# Fitting a helical minibinder to a bacterial methyltransferase domain

The starting design is a 64-residue minibinder with two helices joined by a loop, and it has no reliable modeled position on its target, a bacterial methyltransferase type 11 domain-containing protein. Every structure here is computed, and every verdict on binding is a prediction drawn from a modeled interface, with nothing measured.

Target sequence: MLQKLNLFKELFSPYINISILHIDNSLNLIDSALEEVRTQNEGNIKYISFIDEDSAKLKATSREFEYVVLGDILSFCKNQETILKLMYKALENSGNIIILEKISNDNKYELLDLLENIGFQAPNCIELFDDFYIFTAKKMHHWDNGL

Starting binder: SKEDLRLMVQIAKYHRDNVIFELKYVLKYMSKSKSRENRIELLRRLIRALTDYINALKKVIKNL

Folding the sequences together gives this model.
Amino acid sequence: MLQKLNLFKELFSPYINISILHIDNSLNLIDSALEEVRTQNEGNIKYISFIDEDSAKLKATSREFEYVVLGDILSFCKNQETILKLMYKALENSGNIIILEKISNDNKYELLDLLENIGFQAPNCIELFDDFYIFTAKKMHHWDNGL
Amino acid sequence: SKEDLRLMVQIAKYHRDNVIFELKYVLKYMSKSKSRENRIELLRRLIRALTDYINALKKVIKNL
């Protein structure tokens, strides 16, 4: 477990003052790893405890975070596309989304397709933890078109 | 362990994909300049280093 948490931390580039949005459904699996990333990079974590889909409905959030980390929330959302579009908007250009989903949800290819259709680039799936897929994708770096 | 090495390959591929998309962005959108050419060279060297690292890990995995 500690070794897998160290590998999880490697997903994060060492941005000075790294800004992370963390929305978590009482998963608790990655909290210590994210705190280490925050501390080592003098960063900040905006933490949201997920109760239901409304917990993830961000208001007026645009280009604020280098990373958005979603801990076991999407299977509890009726409209996953709406939630992921809000996360896309909240990411800085060249930012990454990191999503933990239970392997038993059996939604690997559906989620990869959804990320691509929203406009995320390089959708990937990593089986780092025993019970969870980690999906990663990159927000497109846009010149001056405002996205 | 063999599982740990496989995870390291997956993470290295994640980083390589990020660098590949940065390179695509520079090639498509950045104005021609010496700064652009220097950035292209650095990104290409990083992609090669990550590819060599991935291949080295795969060879170790194959021999376990």

Each round mutates the reference, meaning the best design so far, and is compared with it. Mutations carry forward only when the variant ranks better.

## Along the binder's first helix

What happens when p.Glu3Asn and p.Asn18Asp are made together? The variant ranks worse. The pair removes a negative charge near the start of the helix and adds one midway along, but neither design docks reliably, so no contact explains the result.

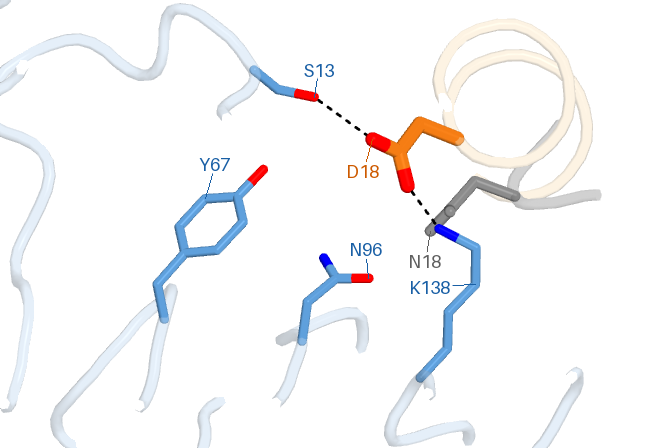
The p.Asn18Asp site, with the old side chain in gray, the new one in orange, and target residues Ser13, Tyr67, Asn96 and Lys138 in blue. Only one of the repeated predictions is pictured each time, with dashes for its possible hydrogen bonds; the discussion ignores those that don't recur across predictions.

How does p.Tyr14Asn fare? Predicted affinity is lower. A large aromatic ring gives way to a small amide that is generally less comfortable in a helix, though with the pose still uncertain this is only a possible cause.

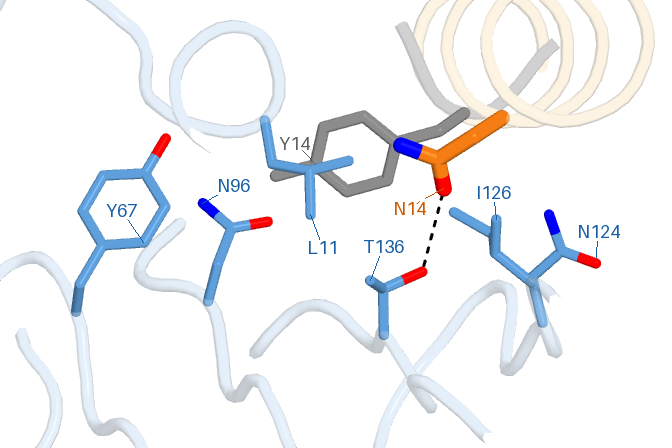
Binder mutation p.Tyr14Asn among target residues Leu11, Tyr67, Asn96, Asn124, Ile126 and Thr136.

What does p.Tyr25Phe do? It is expected to hurt. Only a hydroxyl group is removed, and the binder's placement remains too doubtful to assign that group a partner.

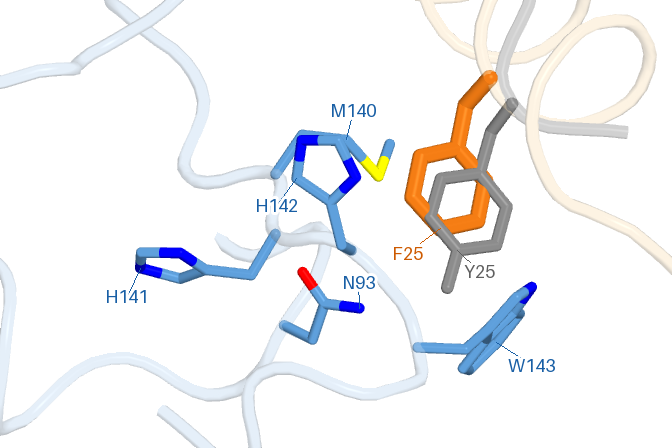
A view of p.Tyr25Phe with the target's Asn93, Met140, His141, His142 and Trp143.

And the same swap one turn along, p.Tyr29Phe? This is also computed to be unfavorable, again with no dependable pose to show why.

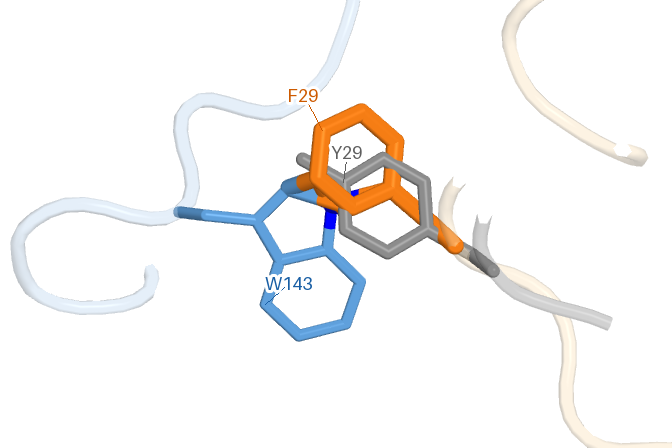
Binder mutation p.Tyr29Phe beside the target's Trp143.

What about combining p.Tyr14Leu with p.Tyr25His? The combination ranks worse. Two tyrosines become smaller residues and the docking stays unresolved, so the starting design remains the reference.

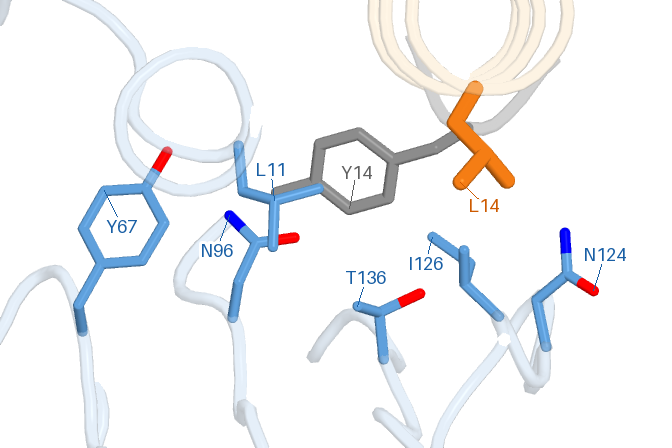
The p.Tyr14Leu site with target residues including Leu11, Ile126 and Thr136.

## The middle of the first helix

How does the design respond to p.Phe21Val? It ranks far better and becomes the reference. The binder now takes a well-defined pose, with its Val21 nestled against the target's Gln121, Lys138 and Met140. These long side chains offer greasy surfaces to a compact hydrophobic residue. A plausible reading is that phenylalanine is too bulky here, whereas valine lets the rest of the helix reach the target.

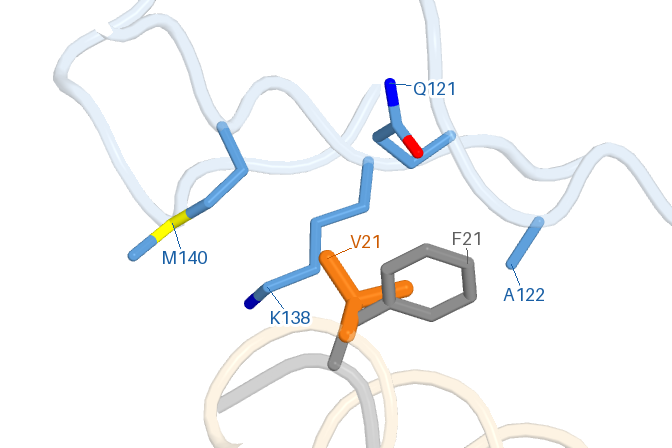
Binder mutation p.Phe21Val with target residues Gln121, Ala122, Lys138 and Met140.

With Val21 carried forward, what comes of p.Asn18Leu? Predicted affinity is far lower. The binder's Asn18 hydrogen-bonds to the target's Asn96 and rests against its Lys138. Leucine is similar in size and keeps the lysine contact, but cannot form the bond, which suggests that this spot needs a polar group. Contacts shift elsewhere too, with binder Ile11 leaving the target's Leu7 and Glu10 for its Ile126.

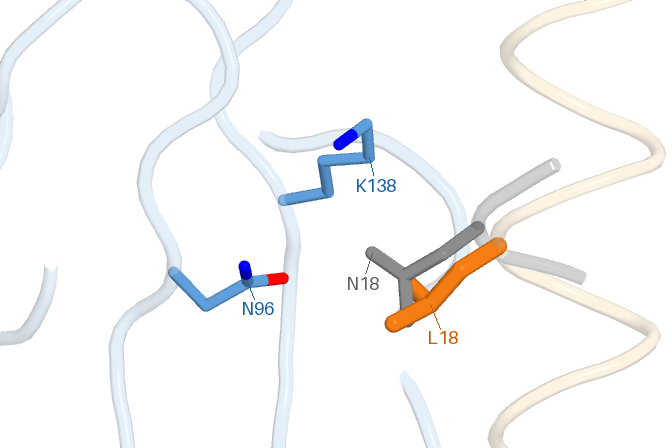
The p.Asn18Leu site next to the target's Asn96 and Lys138.

## Facing the target's strands

Where does p.Gln10Leu land? It ranks worse. Both side chains lie against the target's Ile126, so the greasier one gains no new partner. Farther along, binder Tyr25 loses its hydrogen bond to the target's His142 and picks up contact with His141, but the local contacts do not explain the decline.

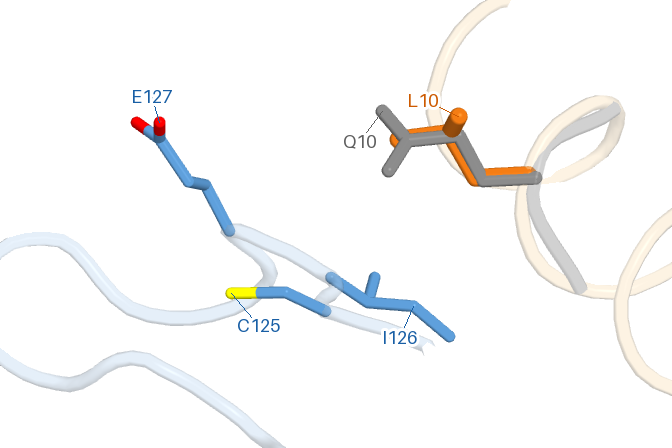
Binder mutation p.Gln10Leu with target residues Cys125, Ile126 and Glu127.

What if p.Gln10Lys accompanies p.Tyr14Leu? The pair is computed to be strongly unfavorable, and the binder no longer has a reliable pose. In the reference, binder Gln10 touches the target's Ile126, while binder Tyr14 lies against the target's Leu11 and Thr136 and hydrogen-bonds to the Leu11 backbone. The new charge, the missing ring or both could be responsible.

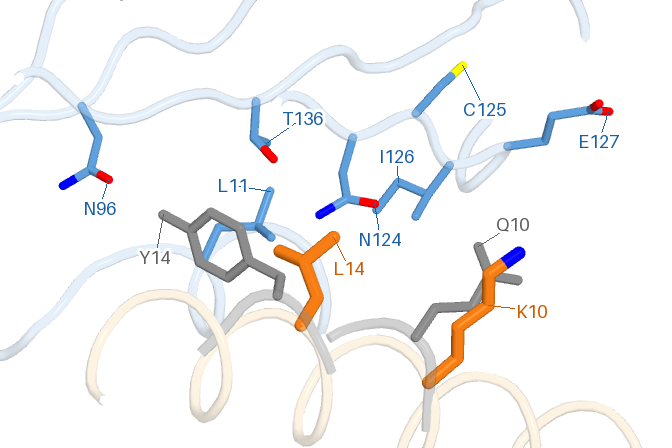
Mutations p.Gln10Lys and p.Tyr14Leu with target residues including Leu11, Ile126, Glu127 and Thr136.

How do p.Gln10Phe and p.Glu22Trp perform together? They are expected to hurt badly, and the docking again becomes uncertain. In the reference, binder Glu22 forms a salt bridge with the target's Lys138, hydrogen-bonds to its Ser94 and touches its Met140. Tryptophan cannot supply that charge, a likely cost, although placing phenylalanine by the target's Ile126 may contribute too.

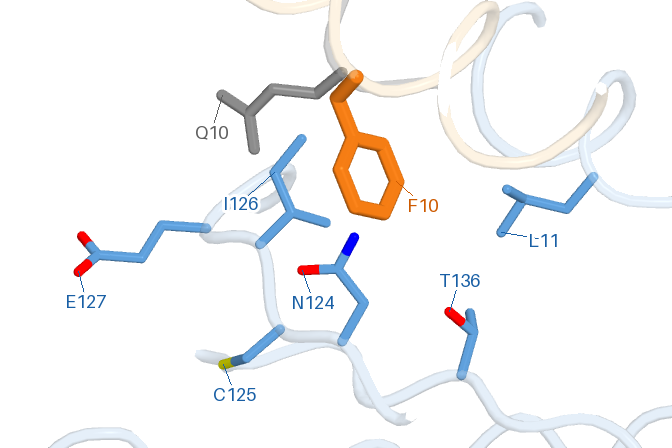
The p.Gln10Phe site with target residues including Cys125, Ile126 and Glu127.

What is the effect of p.Asp4Asn with p.Val21Leu? Predicted affinity is lower. Binder position 4 only grazes the target's Gln3 and Leu7 with either residue, and binder Leu21 meets the same partners as valine. The contacts alone do not say which mutation is responsible.

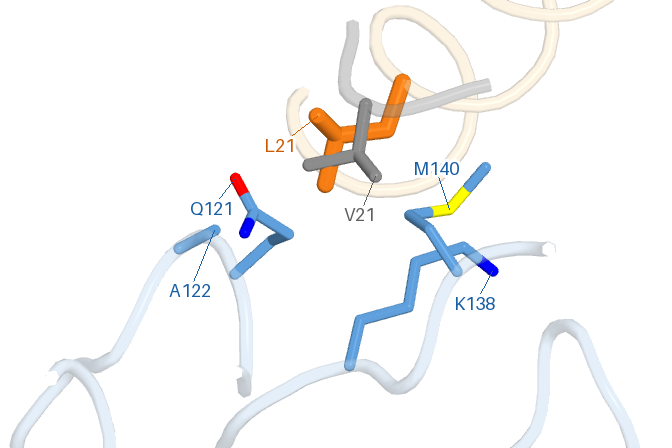
Binder mutation p.Val21Leu amid the target's Gln121, Ala122, Lys138 and Met140.

What follows from p.Tyr14Val? The variant ranks about the same and is not carried forward. Valine gives up tyrosine's hold on the target's Leu11, keeps its contact with Thr136 and adds the target's Asn124 and Ile126. Binder Asp17 also gains a hydrogen bond to that Asn124, while binder Glu22 and Tyr25 each lose some contact. The gains and losses appear to balance.

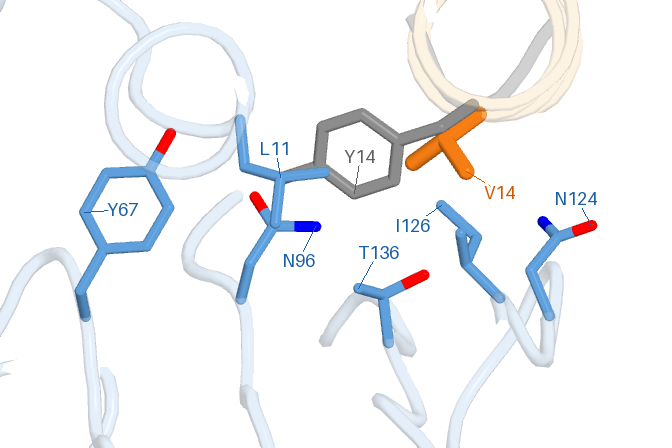
A view of p.Tyr14Val with target residues including Leu11, Asn124, Ile126 and Thr136.

How does p.Val21Leu do on its own? It ranks far worse. Leucine still touches the target's Gln121, Lys138 and Met140, but binder Tyr25 leaves the target's His142 for its Gln121, and binder Tyr29 meets the target's Trp143. Leucine's extra length may disturb the seating of the helix, which would fit the poor showing of phenylalanine here. The milder decline alongside p.Asp4Asn hints that Asn4 offsets part of the cost.

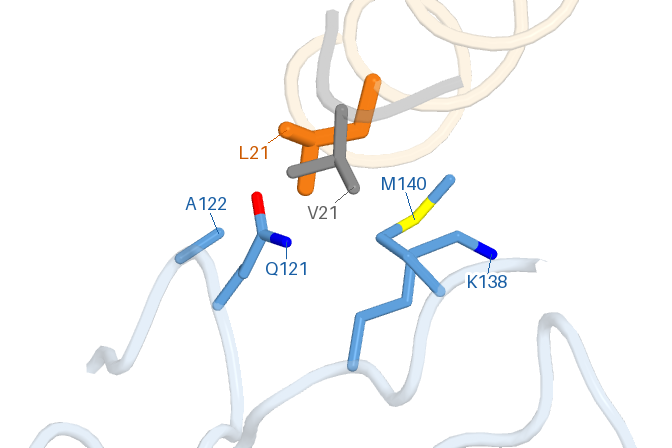
The p.Val21Leu site with target residues Gln121, Ala122, Lys138 and Met140.

## Facing the target's N-terminal helix

What do p.Asp4Glu and p.His15Lys bring? Predicted affinity is essentially unchanged, so the reference stays. The binder's longer Glu4 reaches a hydrogen bond with the target's Gln3. Binder Lys15 forms a salt bridge with the target's Glu10, replacing histidine's bond to that residue's backbone and its contact with the target's Leu11. Binder Ile11 also loses touch with both of those residues, perhaps canceling any benefit.

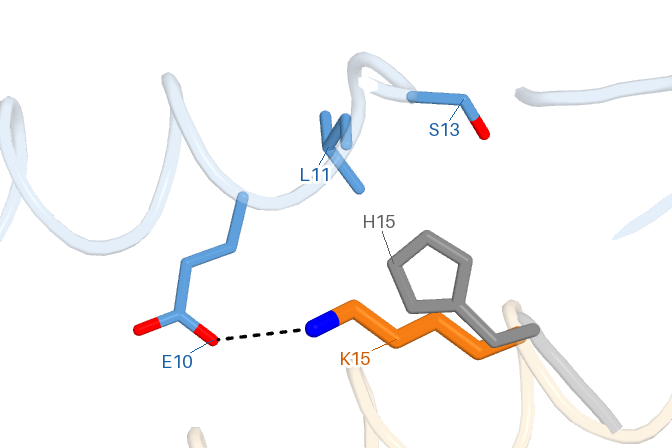
Binder mutation p.His15Lys with the target's Glu10, Leu11 and Ser13.

How does the interface take p.Ile11Tyr? The mutation is computed to be highly unfavorable. Isoleucine fits against the target's Leu7, Glu10 and Leu11. Tyrosine trades Glu10 for the target's Ile126 and hydrogen-bonds to the backbone of its Leu7, and binder Gln10 gains bonds to the target's Glu127. However, the binder's own Leu7, His15 and Glu22 all lose packing. The ring may be wedging the surfaces apart at a price that new hydrogen bonds do not repay.

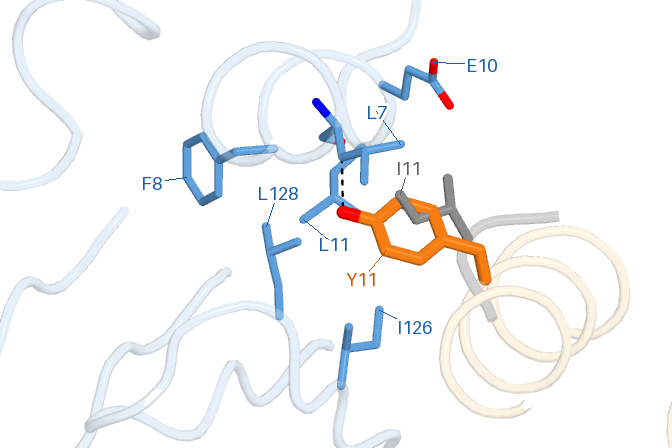
The p.Ile11Tyr site among target residues Leu7, Phe8, Glu10, Leu11, Ile126 and Leu128.

## Across the first helix and into the loop

What results from p.Asp4Leu plus p.Tyr25Ser? The pair is expected to help, and both mutations join the reference. Binder Leu4 packs against the target's Gln3 and Leu7, which aspartate only brushed. Binder Ser25 gives up tyrosine's contacts with the target's Met140 and His142 and hydrogen-bonds to the backbone of its His141.

The pose shifts as well, loosening some packing but bringing binder Tyr29 and Asn38 onto the target's Trp143, and binder Asp17 onto its Ala122. Leucine plausibly suits a greasy neighbor better than a charge does, and serine may let the target's loop come closer. Neither mutation is tried alone, so the credit belongs to the pair.

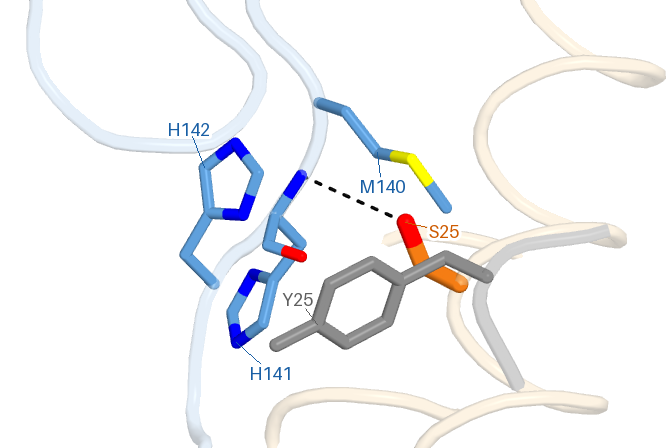
Binder mutation p.Tyr25Ser beside the target's Met140, His141 and His142.

On this reference, how do p.Asn18Trp and p.Ser35Leu compare? They rank far worse. Binder Trp18 still touches the target's Lys138 but loses the bond to its Asn96, just as leucine did. In the binder's loop, Ser35 only skims the target's Leu147, and leucine finds no lasting partner. The binder moves, and its Asn38 and Leu42 come off the target's Trp143. Position 18 is the likelier cause, though this round does not isolate it.

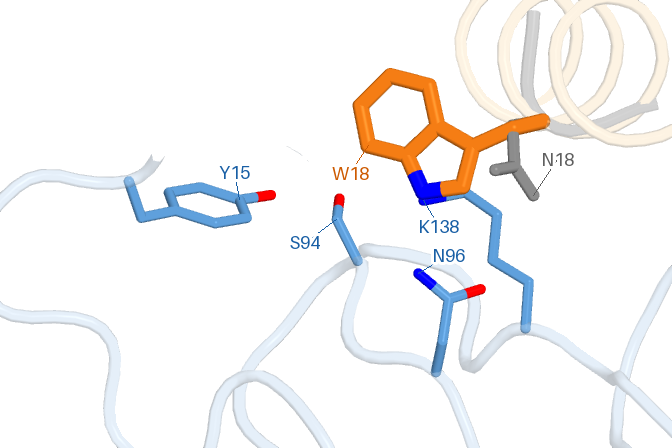
A view of p.Asn18Trp with target residues Tyr15, Ser94, Asn96 and Lys138.

What happens with p.Glu22Ala and p.Ser35Arg? Predicted affinity is much lower. Binder Ala22 loses the salt bridge to the target's Lys138 and the hydrogen bond to its Ser94, leaving only a faint touch on its Met140. Binder Arg35 makes no persistent contact. The missing carboxylate is the natural suspect, as in the round with tryptophan here, but both rounds include a second mutation.

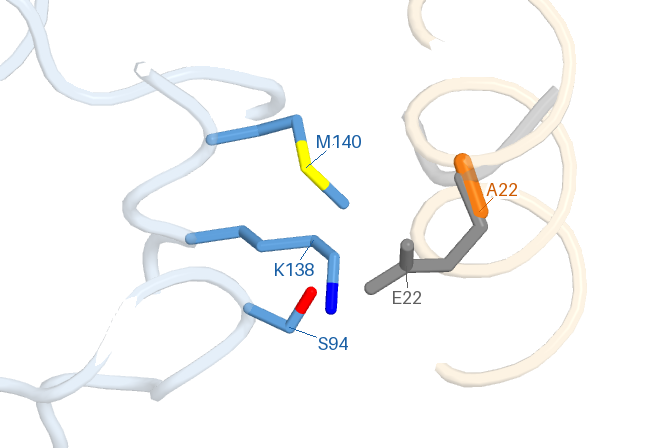
The p.Glu22Ala site with the target's Ser94, Lys138 and Met140.

## The whole interface

The best design of the series carries p.Asp4Leu, p.Phe21Val and p.Tyr25Ser. It ranks far better than the start, and its interface is modeled with confidence.

Final binder: SKELLRLMVQIAKYHRDNVIVELKSVLKYMSKSKSRENRIELLRRLIRALTDYINALKKVIKNL

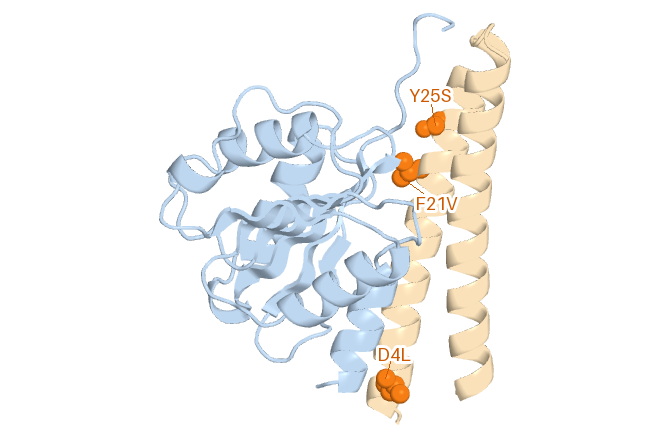
The final complex, with the target in pale blue, the binder in pale orange and the side chains that differ from the start as orange spheres.

The predictions favor a first helix whose side chains are closely matched in size to the target's surface. The clearest preference is for compact valine at binder position 21, against the target's Gln121, Lys138 and Met140. Beside it they favor polar partners: binder Asn18 for the target's Asn96 and, on evidence from paired mutations, binder Glu22 for its Lys138 and Ser94. Isoleucine suits binder position 11 and glutamine position 10, while position 14 accepts tyrosine or valine. Toward the ends of the helix, hydrophobic Leu4 and small, polar Ser25 are favored together.

The second helix adds modeled contacts that no round tests. Binder Asn38 and Leu42 lie against the target's Trp143, binder Arg45 bonds to its Asn93, Ser94 and His141, and binder Asp52 and Lys59 pair with its Ser13 and Glu10, respectively.

The predictions argue against larger residues at binder position 21, tyrosine at 11, leucine at 10 and hydrophobic replacements for Asn18 or Glu22. Against this target, they favor a snug hydrophobic fit that leaves the neighboring polar bonds intact.